Engineer: The target is an S1 RNA-binding domain-containing protein from Actinomycetes.

Target sequence: MDEPRVPLAAWQEFLSARAEGGVFEGEVVSVVPFGAFVEVGGGVHGLLHKSEWRTAPETGQTIRVRINQIDLDGRRVSLLPA

Starting minibinder: SKLSEEEYEELKEEIKEIIKEYKKEKGREDFEFPEDFDEDDASDVYEILKEKYDDVEEIEKVLADIYWEFLLRN

Folding the sequences together gives this model.
């Protein structure tokens, strides 16, 4: 049975690739009143909260981000702008 | 807010029902959430929820969880 989470292998690969805490690109997939959902590779999604942006991003836009917090149980992240 | 796990899950189910009723009122047939949910829909639902509930941070958390669930399934 699939759980509503990114597969473990994809999640582990994502974390390994970002272990150094650097800046990376993500594609904005949805913009909502409280933030933007960003796909950051391997099916992993993150949330960029509206309090962090200077200009609201647009769906389809590629933006530079970095990890703010990691939700290990949900296998997702919150983001900060680069 | 300091909801128990049970209270949180009940709130989440309640909000999912509100989203369903919103889609029905807009005449959007049996589309799968969230691929039918544009920015205007998100704004309308957010305003509805802010009128019904006092804790905006909790609503945002629930909405994010709902969006993540659908993003992963679709």
């Amino acid at each position: 049975m699939d759980e509503p989470r990114v597969p473990l292998a994809a999640w582990q690969e994502f974390l390994s690739a970002r272990a150094e805490g650097g800046v990376f690109e993500g594609e904005v997939v949805s913009v909502v009143p409280f933030g933007a959902f960003v796909e950051v590779g391997g099916g992993v999604h993150g949330l960029l909260h509206k309090s962090e942006w200077r200009t609201a991003p647009e769906t389809g836009q590629t933006i530079r981000v970095r990890i703010n917090q990691i939700d290990l149980d949900g296998r997702r992240v919150s983001l900060l702008p680069a | 807010s300091k909801l128990s796990e049970e209270e949180y899950e009940e709130l989440k189910e309640e909000i999912k029902e509100i989203i369903k009723e919103y889609k029905k009122e807009k005449g959007r047939e049996d589309f799968e959430f969230p691929e039918d949910f544009d920015e205007d829909d998100a704004s309308d639902v957010y305003e509805i929820l802010k009128e019904k509930y006092d804790d905006v941070e909790e609503i945002e958390k629930v909405l994010a969880d709902i969006y993540w669930e659908f993003l992963l399934r679709n």

All structures and binding effects here are computed predictions, not experimental measurements.

The first trial changes binder Glu60 to Asn. In helix 3, the glutamate touches target Phe34 and hydrogen-bonds to target His49. What happens?

Analyst: The predicted effect is negative. No reliable binding pose emerges, but the shorter, neutral asparagine may fail to reach the histidine.

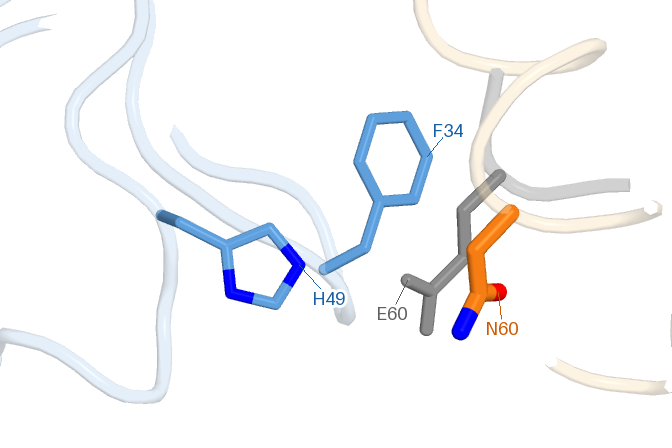
Binder Glu60 to Asn near target Phe34 and His49, with the old side chain gray, the new one orange and target residues blue. Only one of the repeated predictions is pictured each time, with dashes for its possible hydrogen bonds; the description keeps to bonds found in a majority of the models.

Engineer: What about binder Glu60 to Gln, at that same contact with target Phe34 and His49?

Analyst: It is expected to reduce affinity sharply, and the binder's placement is uncertain. Glutamine keeps glutamate's length, which suggests that the negative charge matters.

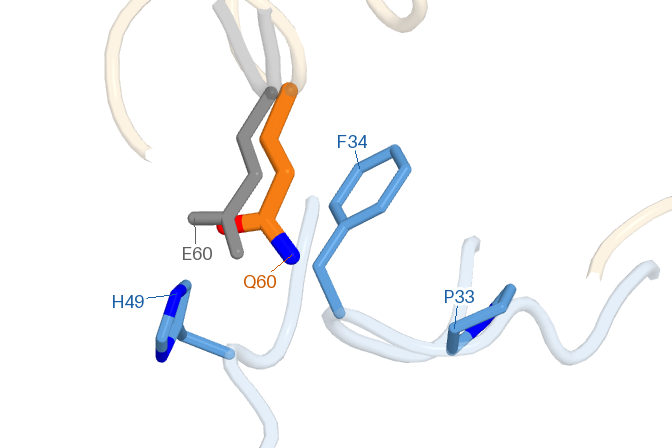
Binder Glu60 to Gln, overlaid on the earlier pose, with target Pro33, Phe34 and His49.

Engineer: And binder Glu60 to Arg?

Analyst: The predicted effect is strongly negative. There is no dependable pose to inspect, though a long, positive side chain plausibly makes a poor partner for target His49.

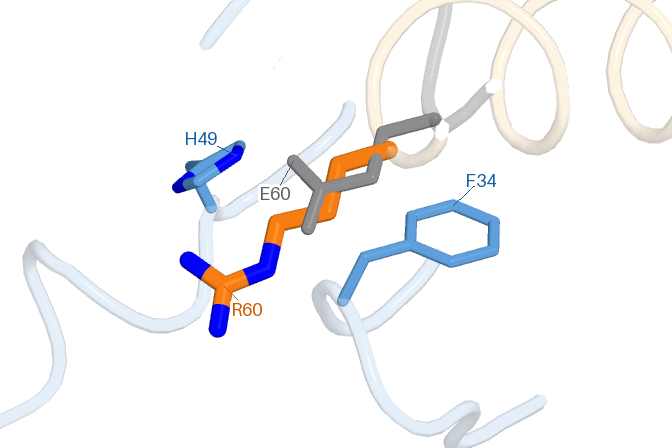
Binder Glu60 to Arg beside target Phe34 and His49.

Engineer: Binder Leu63, also in helix 3, rests against target Phe34. How does Leu63 to Ala fare?

Analyst: That replacement is expected to hurt. The new contacts are unresolved, but a methyl group probably covers too little of the aromatic ring.

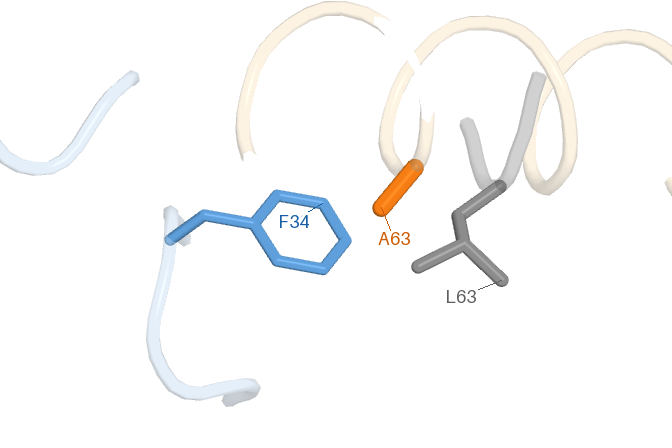
Binder Leu63 to Ala beside target Phe34.

Engineer: What does binder Glu60 to Trp do beside target Phe34 and His49?

Analyst: It is expected to hurt considerably, and no clear docking arrangement emerges. The bulky indole cannot accept a hydrogen bond as a carboxylate does, which may explain the loss.

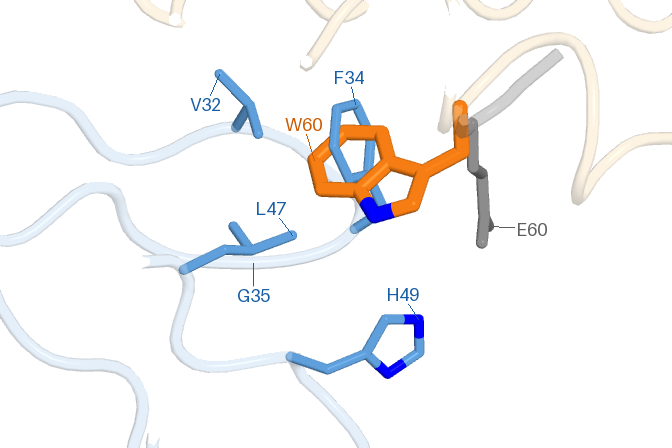
Binder Glu60 to Trp, overlaid on the earlier pose, with target Val32, Phe34, Leu47 and His49.

Engineer: In helix 2, binder Tyr46 lies against Pro33 and Phe34 in a target loop. What follows from Tyr46 to Ala?

Analyst: The modelled interface deteriorates severely. The pose is uncertain, but alanine presumably cannot replace the broad surface that tyrosine offers those rings. The starting design remains the baseline.

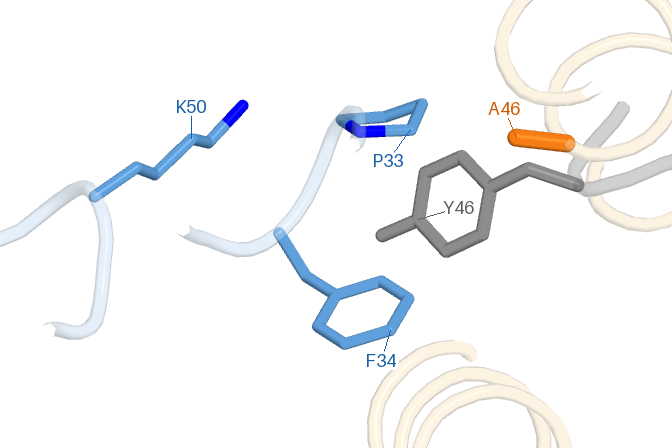
Binder Tyr46 to Ala with target Pro33, Phe34 and Lys50.

Engineer: Binder Leu72, near the end of helix 3, touches target loop residues Pro4, Arg5 and Val6. What about Leu72 to Ala?

Analyst: The modelled interface improves greatly. Alanine still touches target Pro4 and Arg5, though not Val6. Binder Trp68 gains a hydrogen bond to the backbone of target His45, and binder Arg73 now meets target Pro4. The smaller side chain may let the helix settle closer. This becomes the baseline.

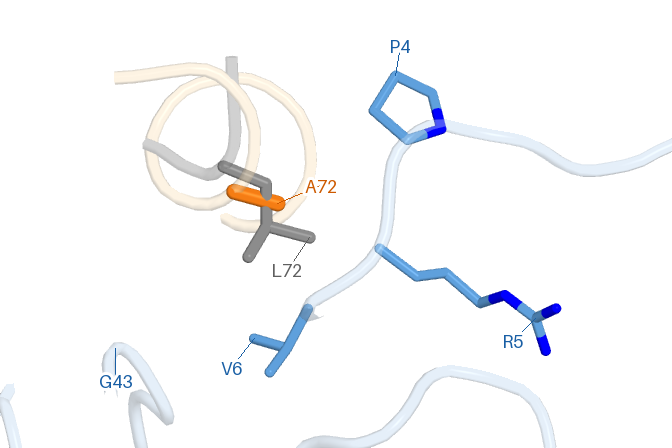
Binder Leu72 to Ala with target Pro4, Arg5, Val6 and Gly43.

Engineer: With Ala72 carried forward, how does binder Leu63 to Trp fare at the contact with target Phe34?

Analyst: It is expected to reduce affinity. Tryptophan still touches Phe34. Elsewhere, target Glu3 gains a salt bridge with binder Lys12 but also comes near the like-charged binder Glu9. The larger ring may shift the fit unfavorably.

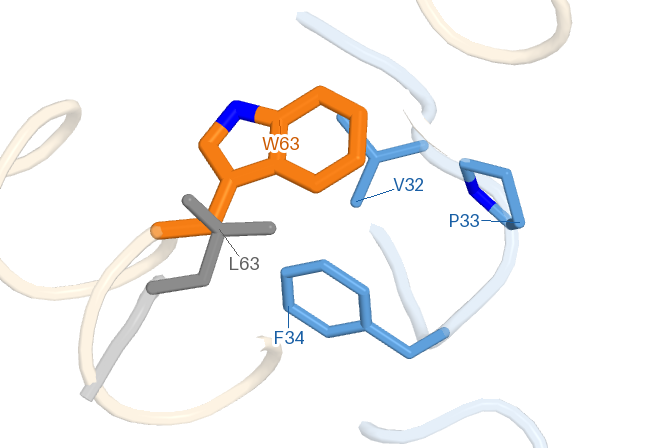
Binder Leu63 to Trp with target Val32, Pro33 and Phe34.

Engineer: Binder Glu69 in helix 3 touches target Pro4 and Glu3, putting two negative charges close together. What does Glu69 to Asp do?

Analyst: The predicted effect is negative. Aspartate keeps the Pro4 contact and forms a salt bridge with target Arg76. It no longer nestles against Glu3, yet stays near its charge, so lost packing may outweigh the new bridge.

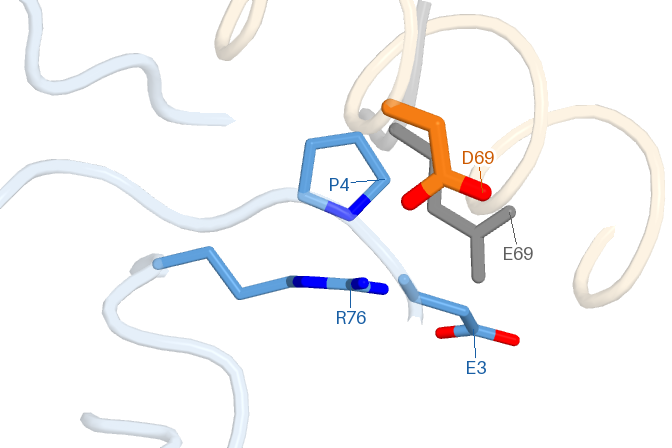
Binder Glu69 to Asp with target Glu3, Pro4 and Arg76.

Engineer: In the baseline, binder Ala64 in helix 3 sits against target Phe34 and Phe37. How about Ala64 to Thr?

Analyst: The modelled interface deteriorates. Threonine touches only Phe37, and binder Trp68 loses both its packing and its hydrogen bond with target His45. A branched, polar side chain probably fits this tight aromatic spot poorly.

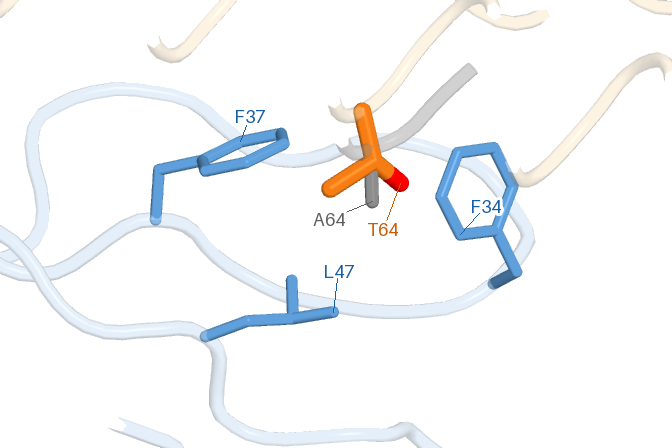
Binder Ala64 to Thr with target Phe34, Phe37 and Leu47.

Engineer: Binder Lys12 in helix 1 has no persistent contact with the target. What happens with Lys12 to Ser?

Analyst: The replacement is expected to hurt. Serine makes no lasting contact either, and binder Arg73 loses touch with target Pro4. The effect seems indirect, and the contacts do not reveal its cause.

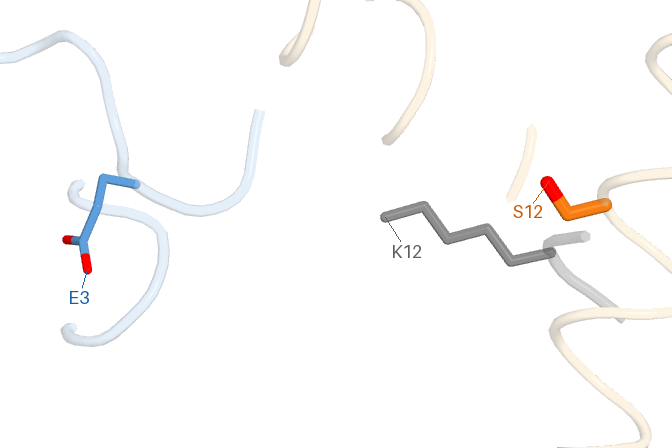
Binder Lys12 to Ser with target Glu3.

Engineer: Binder Leu71 in helix 3 meets Val29, Phe37 and His45 on the target's strands. And Leu71 to Gly?

Analyst: That is expected to reduce affinity substantially. The binder cannot be placed reliably, but glycine removes the hydrophobic side chain and may also loosen the helix.

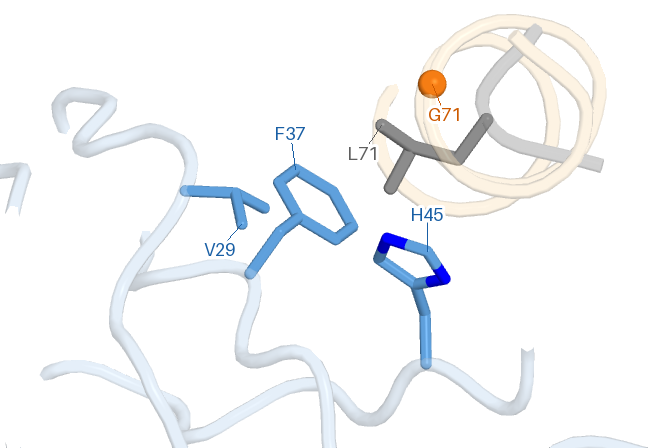
Binder Leu71 to Gly with target Val29, Phe37 and His45.

Engineer: What about binder Lys12 to Trp, where the lysine has no regular target partner?

Analyst: The predicted effect is strongly negative. Tryptophan finds no regular partner, and binder Arg73 again loses target Pro4. The contacts leave the size of this penalty unexplained.

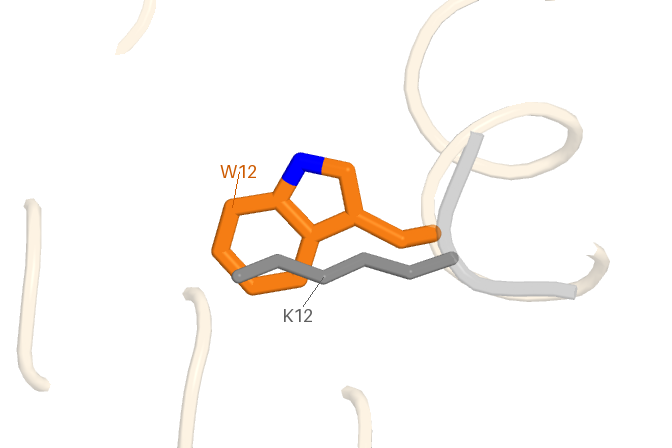
Binder Lys12 to Trp, with the old binder overlaid on the new pose and no target residue near enough to draw.

Engineer: How does binder Glu60 to Leu fare, given the glutamate's contacts with target Phe34 and His49?

Analyst: The modelled interface deteriorates markedly, leaving no trustworthy pose. Leucine could suit a phenyl ring but cannot hydrogen-bond to histidine through its side chain, again pointing to the carboxylate.

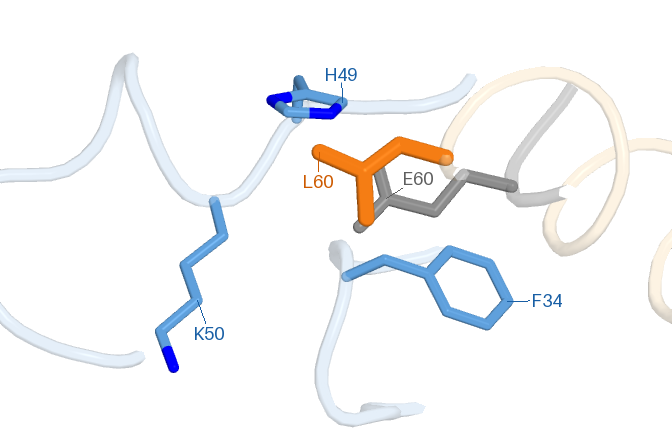
Binder Glu60 to Leu with target Phe34, His49 and Lys50.

Engineer: Binder Trp68 in helix 3 touches target Phe37, His45, Gly46, Leu47 and Arg76, and hydrogen-bonds to the His45 backbone. What does Trp68 to Phe do?

Analyst: It is expected to enhance affinity. Phenylalanine touches the same residues without the hydrogen bond, and binder Glu39 gains a contact with target Ser30. The smaller ring may fit well enough to make that bond dispensable. Phe68 joins Ala72 in the baseline.

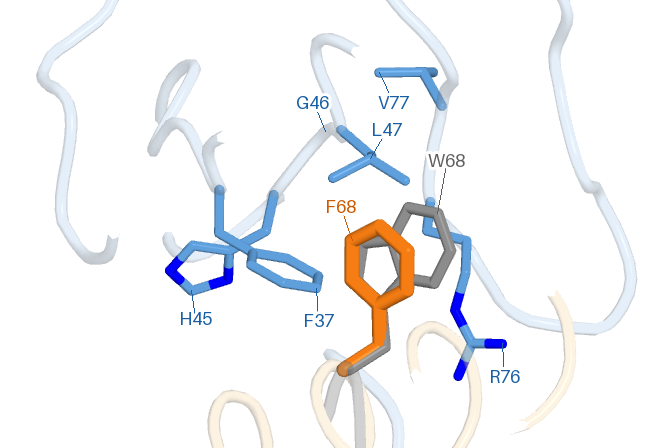
Binder Trp68 to Phe with target Phe37, His45, Gly46, Leu47, Arg76 and Val77.

Engineer: From that baseline, what about binder Leu63 to His, where leucine meets target Phe34?

Analyst: It is expected to hurt badly. Histidine keeps the Phe34 contact, while binder Glu9 comes near the like-charged target Glu3. A polar ring probably suits this hydrophobic spot less well than leucine, and the repulsion may contribute.

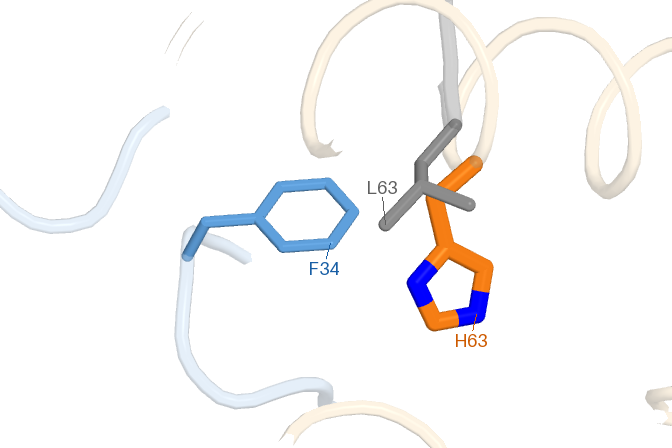
Binder Leu63 to His beside target Phe34.

Engineer: Which design comes out best overall?

Analyst: The one combining Leu72 to Ala and Trp68 to Phe. Its modelled interface improves greatly over the start and is predicted with confidence.

Final sequence: SKLSEEEYEELKEEIKEIIKEYKKEKGREDFEFPEDFDEDDASDVYEILKEKYDDVEEIEKVLADIYFEFLARN

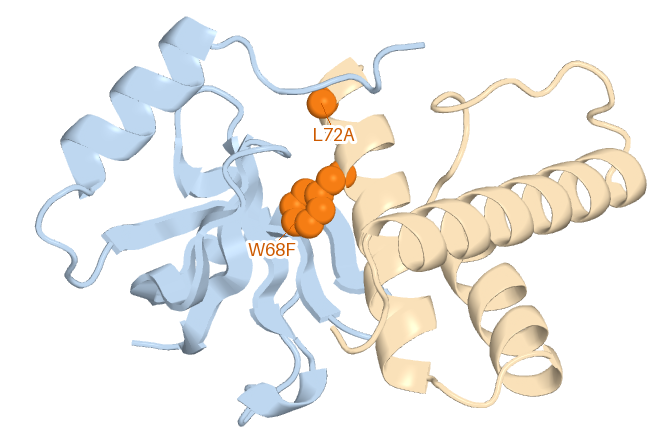
The whole final complex, with the target pale blue, the binder pale orange and the replaced binder side chains, Phe68 and Ala72, as orange spheres.

Engineer: What does this target want from a binder?

Analyst: The predictions favor a closely fitted hydrophobic face over target Phe34 and Phe37. Binder Tyr46 and Leu63 cover Phe34 with an aromatic ring and a medium aliphatic side chain, while a small Ala64 meets both target rings. Binder Tyr67, Phe68 and Leu71 gather around Phe37. Phenylalanine is preferred to tryptophan at binder position 68, and alanine to leucine at 72.

Among polar contacts, the predictions favor binder Glu60 facing target His49 over every replacement tried. Binder Asp65 also forms a salt bridge with target Arg76, and binder Tyr67 hydrogen-bonds to target Ser30, though no trial tests either.

On the binder, the predictions argue against stripping Tyr46 or Leu71, putting threonine at 64, shortening Glu69, or making Leu63 smaller, bulkier or more polar. They also favor keeping Lys12, despite its lack of a lasting target contact.